# Editing a nanobody against the toxin RelE

The target is the addiction module toxin RelE from Actinomycetes.

Target sequence: MHIALRSVSLYAIEIEPEIQLWLESLSERDYVKVEALADLLAEQAETLGEPYSKHLGGKLRELRLSLPHRQVRITYWLAPGRRAVLLTVFPKTRRKETGQIERAHRAQAECESRHTAASNTYDRIWKD

Starting nanobody, numbered sequentially along the chain: EVQLVESGGGLVQAGGSLRLSCVASGIGASTNPMAWYRQPPGNERDWVATIRGSRLEYADSVKGRFTVSRDNAKNTLYLQMNSLEPEDTATYYCWDPPNLIWGQGTLVTVSS

Here is the predicted structure of the unmutated complex.
Amino acid sequence: MHIALRSVSLYAIEIEPEIQLWLESLSERDYVKVEALADLLAEQAETLGEPYSKHLGGKLRELRLSLPHRQVRITYWLAPGRRAVLLTVFPKTRRKETGQIERAHRAQAECESRHTAASNTYDRIWKD
Amino acid sequence: EVQLVESGGGLVQAGGSLRLSCVASGIGASTNPMAWYRQPPGNERDWVATIRGSRLEYADSVKGRFTVSRDNAKNTLYLQMNSLEPEDTATYYCWDPPNLIWGQGTLVTVSS
């Protein structure tokens, strides 16, 4: 007897304006790398961990990405309604990025305060 | 590495004008695309304006009052701010998305 393998529920990926401007500035090669990491986040969500993701405290997390000339961090949080919201982006150039993490915490709190209004930026989760 | 340095901030009365500058320097420095953000006291950084090629975009709160421009020969981004209001009080930052570099910011204080 076979049990049909069900697909894992996908999270919708939402992006703040900082992320959108950054994505628009990328080469096609670099964009494809970011897109692949975002797709992985959408599929694994809360189970995504090292080496791709790290907790930053509270509800804040970061994606970890290597581009040809820099290490990049993309901060995010998992919002209600199976949404992953990408908040800020910065290069990892220091052992501690205290200012960037503080900025990201503020962005997460601001984003959460707006959440009570419905927002849909990604409608399709399953495609055949 | 690329550096961004903002200048032109200061104290100005409501209704006044200021022009901010952002000078980009270093290997690989460019002013395309570039953006202005501002951080009011105790608040998050808010997007103000973007220049990308010939496209100019503005936040609703500054449309008609602020103008972004650039001088490619000087690698300099400008923000002309007219009809300033107390609510425009903030630290203004320029951002270079391709290089992921922020400037240190320049403080603008608008008094009534």

Every structure and binding outcome here is a computed prediction, not a measurement.

## 1. Candidate P98F

P98F leaves the binder no more or less sticky in the prediction. In CDR3, Phe98 rests on target Ser25 as proline did and adds a backbone hydrogen bond to target Arg70, while binder Leu100 loses target Val72. The ring brings no net benefit, so Pro98 stays.

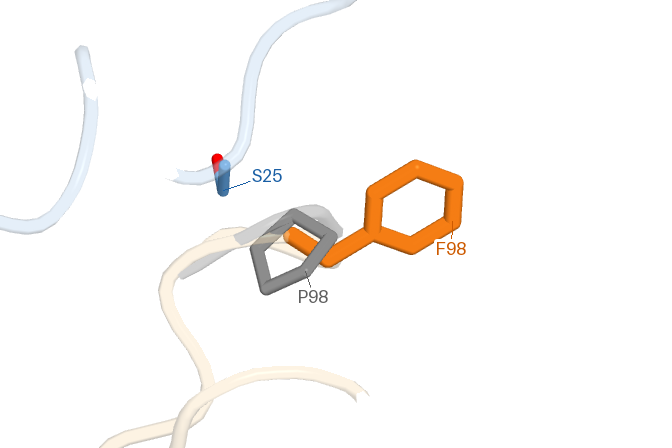
P98F beside target Ser25, with the old side chain gray, the new one orange and target residues blue. Dashes in these pictures mark polar contacts in a single prediction; the discussion ignores those that don't recur across predictions.

## 2. Candidate P33F

With P33F, the binder is predicted to outperform the working design. Pro33 in CDR1 only grazes target Ser25, whereas phenylalanine lies against Leu21, Glu24 and Ser25 on the target helix. Covering that partly greasy surface probably explains the gain, and the edit is kept.

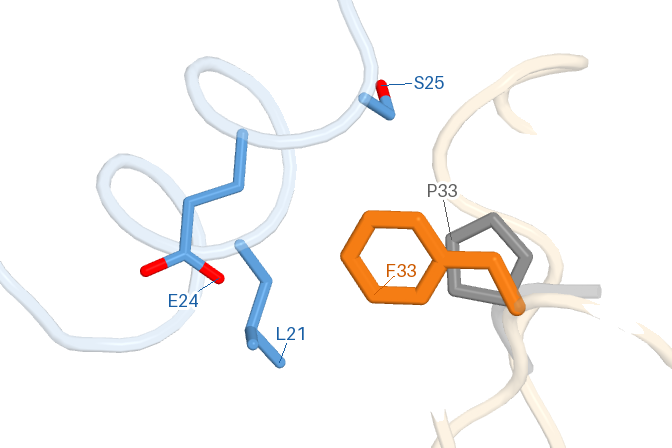
P33F with target Leu21, Glu24 and Ser25.

## 3. Candidate S30N, T31L, E57K

Honestly, the S30N, T31L, E57K mutant looks like a step backward in the model. None of these CDR1 and CDR2 positions touches the target steadily, before or after, so the contacts don't explain the loss. All three edits are dropped.

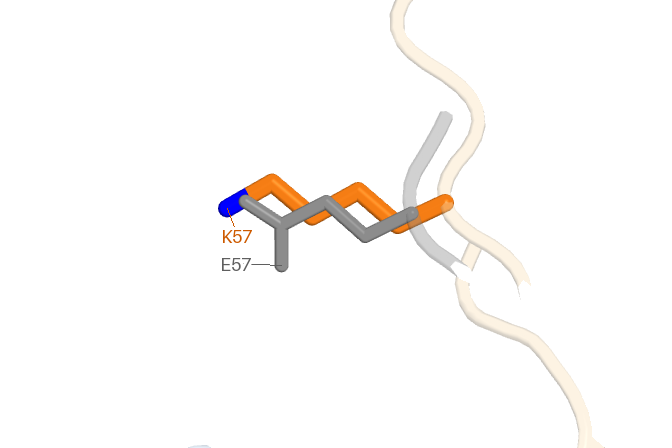
E57K, with no target residue close enough to draw.

## 4. Candidate R52K

R52K makes the binder stickier, going by the prediction. Arg52 in CDR2 forms a salt bridge with target Glu24. Lysine instead hydrogen bonds to that residue's backbone, and binder Arg55 takes over the salt bridge. Holding Glu24 by both backbone and side chain is a plausible advantage, and Lys52 joins the working design.

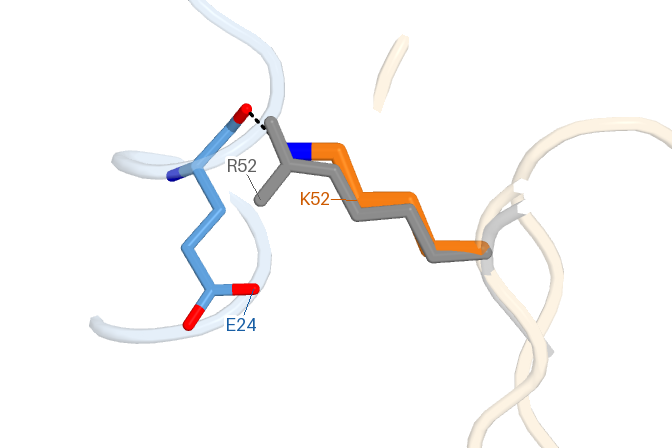
R52K with target Glu24.

## 5. Candidate K52Y

K52Y is predicted to underperform the working design. Tyrosine hardly reaches target Glu24, and the backbone hydrogen bond disappears. A flexible, positive side chain seems better suited to this acidic spot, so Lys52 stays.

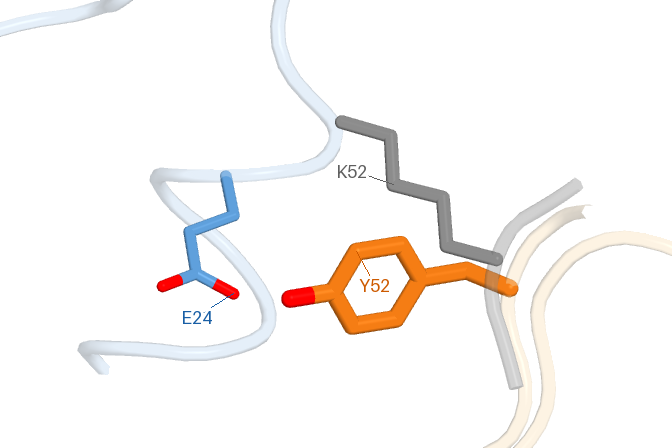
K52Y with target Glu24.

## 6. Candidate F33E, T50Q, K52Y

The F33E, T50Q, K52Y mutant looks like a big step backward in the model, which cannot place it reliably. The edits replace Phe33 and CDR2's Thr50, both in contact with target Leu21, along with the lysine holding target Glu24. A negative charge near Glu24 could hurt, but the blame can't be divided. None is kept.

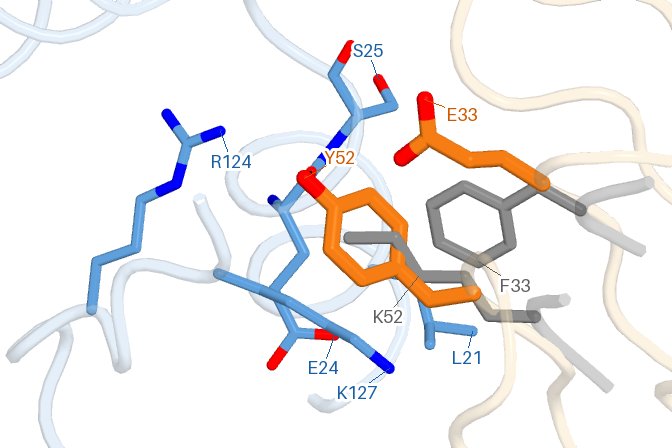
F33E and K52Y with target Leu21, Glu24, Ser25, Arg124 and Lys127.

## 7. Candidate T50S, P98S, N99R

Together, T50S, P98S and N99R raise the predicted stickiness. Ser50 still touches target Leu21. Ser98 gives up proline's contact with target Ser25 but keeps the backbone hydrogen bond to target Arg70 that position 98 now makes. Arg99, like the asparagine before it, only brushes Arg70.

Binder framework residues Tyr37 and Trp47 gain contacts with target Glu18 and Pro17 respectively, though binder Lys52 now sits near the like-charged target Arg124. Smaller side chains may let the binder settle more snugly, but no single edit can take the credit. All three carry forward.

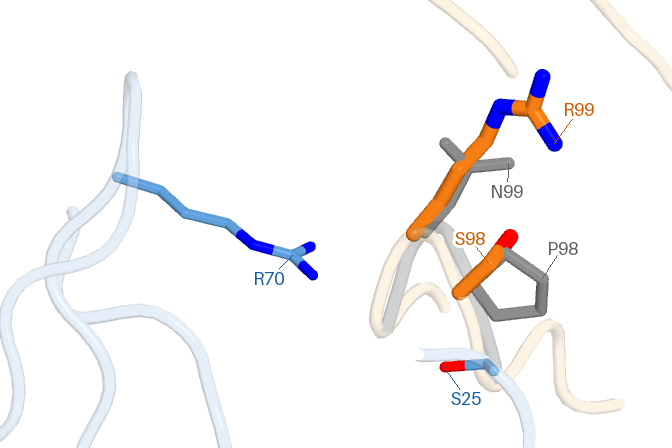
P98S and N99R with target Ser25 and Arg70.

## 8. Candidate F33Y

F33Y falls short of the working design in the prediction. Tyrosine hydrogen bonds to the backbone of target Leu21 and still packs against Leu21 and Ser25, but loses Glu24. The bond may not repay the cost of stripping water from the hydroxyl. Phe33 stays.

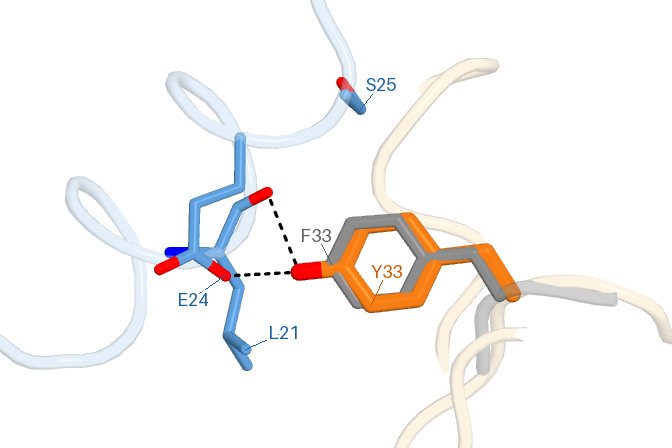
F33Y with target Leu21, Glu24 and Ser25.

## 9. Candidate R99N

Honestly, the R99N reversion looks like a wash in the model. Asparagine makes a backbone hydrogen bond to target Arg70, which arginine only skims. Binder Tyr37 loses its packing on target Glu18, and binder Lys52 moves clear of target Arg124. Arg99 stays, although the earlier gain apparently doesn't depend on it.

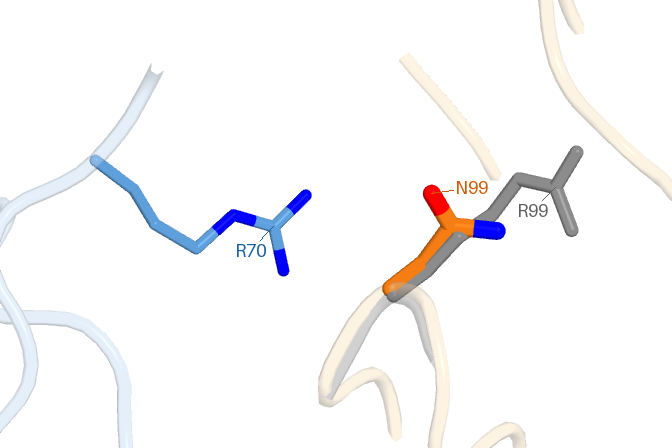
R99N with target Arg70.

## 10. Candidate F33Y, P97A, L100Q

F33Y, P97A and L100Q make the binder far less sticky in the prediction, with no trustworthy placement. In the working design, CDR3's Pro97 rests on target Leu21, and Leu100 fills a largely hydrophobic patch of target Trp22, Arg70, Val89, Phe90 and Pro91. Trimming one and making the other polar probably compounds the cost of F33Y. The set is dropped.

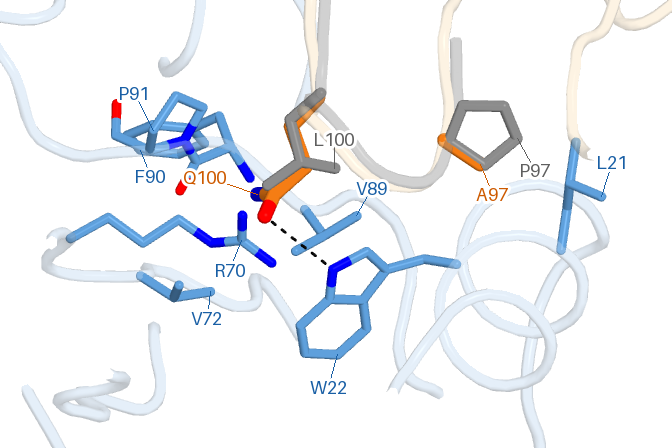
L100Q and P97A with target Leu21, Trp22, Arg70, Val72, Val89, Phe90 and Pro91.

## 11. Candidate S98I

S98I is predicted to trail the working design by a wide margin. Isoleucine keeps the backbone hydrogen bond to target Arg70 and adds packing on Ser25, so the contacts don't explain the drop. Phenylalanine was tolerated in an earlier background, so size alone is unlikely; branching next to the backbone might strain the loop. Ser98 stays.

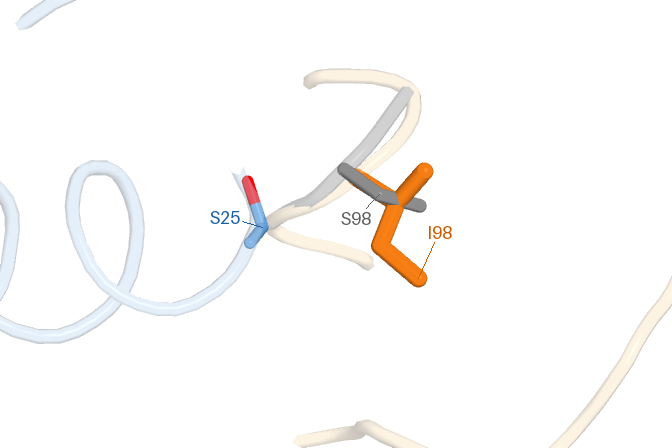
S98I with target Ser25.

## 12. Candidate P97H

The P97H mutant looks like a major setback in the model, which finds no dependable binding position. Proline both packs on target Leu21 and restricts the CDR3 backbone. A larger, polar histidine may do neither job well, and Pro97 stays.

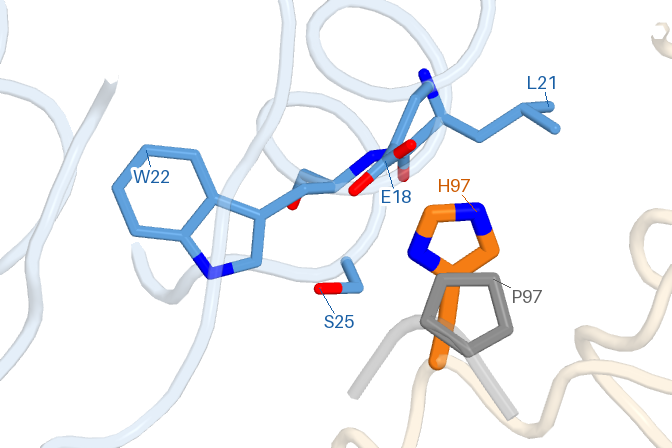
P97H laid onto the earlier design's pose, with target Glu18, Leu21, Trp22 and Ser25.

## 13. Candidate F33W, P97I, R99E

F33W, P97I and R99E lower the predicted stickiness. Trp33 keeps target Glu24 and Ser25 but loses Leu21, Ile97 still touches Leu21, and Glu99 remains at the fringe of target Arg70.

Binder Lys52 trades its backbone bond to target Glu24 for a salt bridge, and binder Leu100 gains target Val72. However, the framework's packing on target Pro17 and Glu18 is lost, suggesting a poorer overall fit. No one edit can be blamed, and none is kept.

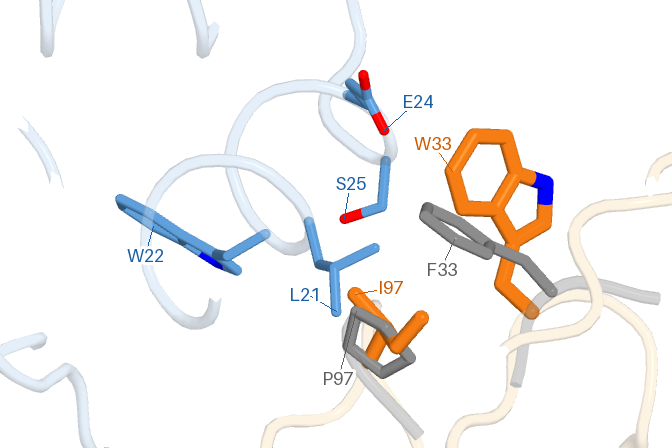
F33W and P97I with target Leu21, Trp22, Glu24 and Ser25.

## 14. Candidate L100V

L100V badly underperforms the working design in the prediction. Valine still touches target Val89, Phe90 and Pro91 but no longer reaches Trp22 or Arg70. This patch seems to need length as well as hydrophobicity, so Leu100 stays.

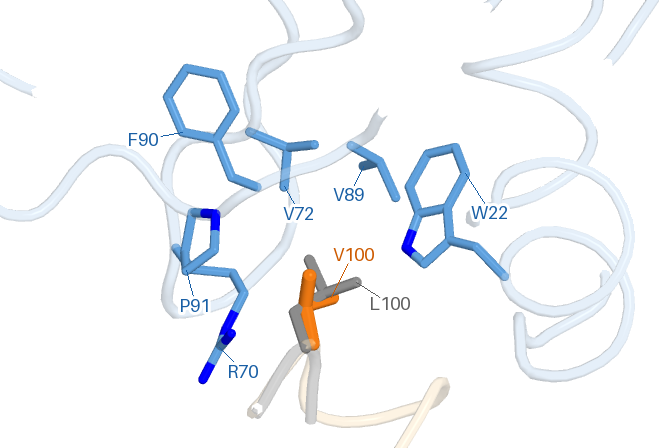
L100V with target Trp22, Arg70, Val72, Val89, Phe90 and Pro91.

## 15. Candidate A35Y

Honestly, the A35Y mutant looks much worse in the model, with no convincing complex. Ala35 in CDR1 only just meets target Leu21. There is probably too little room there for an aromatic ring, and alanine stays.

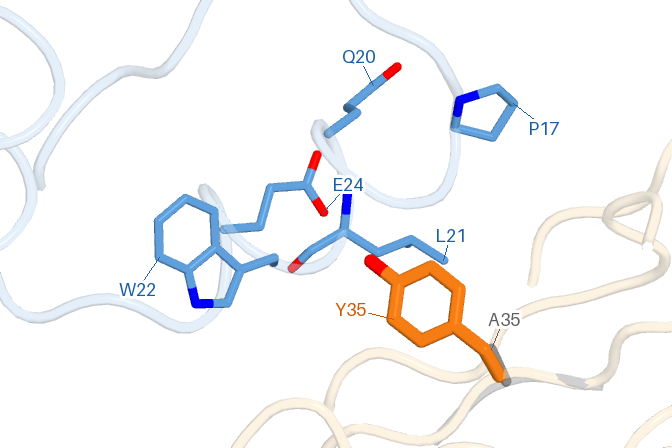
A35Y laid onto the earlier design's pose, with target Pro17, Gln20, Leu21, Trp22 and Glu24.

## 16. Candidate K52Y

K52Y, now on the updated working design, makes the binder far less sticky in the prediction. The binder docks differently, with tyrosine against target Glu18 and Leu21 instead of bonded to Glu24. Lysine's hold on Glu24 appears to matter more than any repulsion from target Arg124, so it stays.

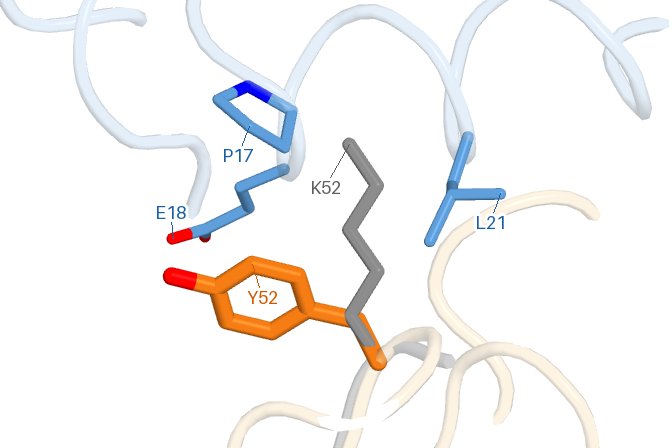
K52Y with target Pro17, Glu18 and Leu21, the old binder laid onto the new pose.

## 17. Candidate P97Q

P97Q is predicted to fall well behind the working design. The binding arrangement changes: glutamine leaves target Leu21, hydrogen bonds to the backbone of Trp22 and packs on Trp22 and Val89. As with histidine, a polar replacement seems unable to support the original fit. Pro97 stays.

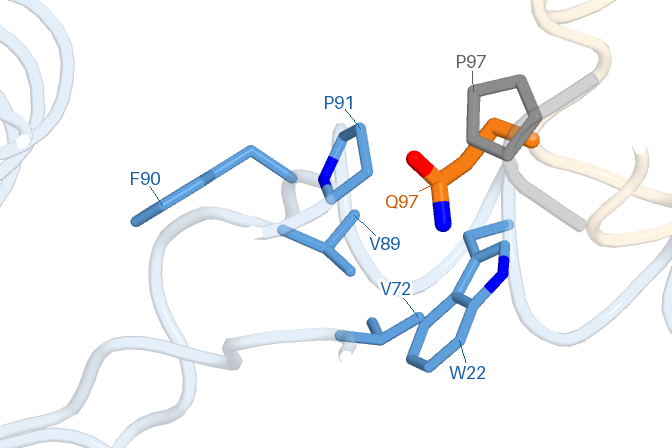
P97Q with target Trp22, Val72, Val89, Phe90 and Pro91, the old binder laid onto the new pose.

## 18. Candidate F33I

The F33I mutant looks like a wash in the model. Isoleucine keeps target Glu24 and Ser25 but loses Leu21. Binder Pro97 picks up Ser25, while binder Lys52 swaps its backbone bond for packing and a salt bridge with Glu24, away from target Arg124. These shifts may cancel out, and Phe33 stays.

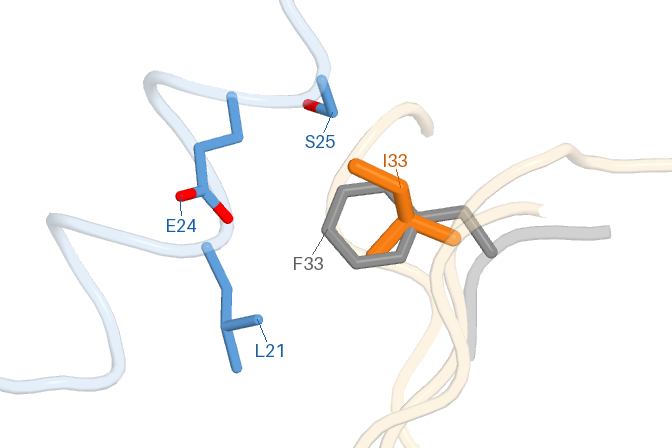
F33I with target Leu21, Glu24 and Ser25.

## What this target wants

The best design is candidate 7, carrying P33F, T50S, R52K, P98S and N99R. It is predicted to bind far better than the starting nanobody, with a confidently modelled interface.

Final sequence: EVQLVESGGGLVQAGGSLRLSCVASGIGASTNFMAWYRQPPGNERDWVASIKGSRLEYADSVKGRFTVSRDNAKNTLYLQMNSLEPEDTATYYCWDPSRLIWGQGTLVTVSS

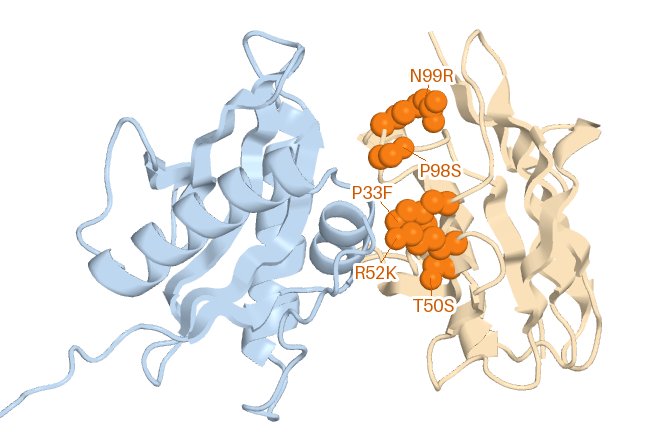
The final complex, target pale blue and binder pale orange, with side chains that differ from the start as orange spheres.

The predictions favor hydrophobic cover around target Leu21 and Trp22, supplied by binder Phe33, Tyr37, Trp95 and Pro97, with Leu100 reaching across to target Val89, Phe90 and Pro91. Tyr37 and Trp95 are never edited, so their importance rests on contacts alone. Binder position 33 does best with phenylalanine or isoleucine, 97 with proline and 100 with leucine.

At the polar edge, they favor binder Lys52 and Arg55 holding target Glu24, and a backbone hydrogen bond from binder position 98 to target Arg70. Serines at binder positions 50 and 98 help as part of a set, while 99 accepts arginine or asparagine.

In the binder, the predictions argue against tyrosine at 33, 35 or 52, polar replacements at 97, isoleucine at 98 and a shorter side chain at 100. An added contact or hydrogen bond is not enough by itself, since several candidates gain one and are still predicted to bind worse.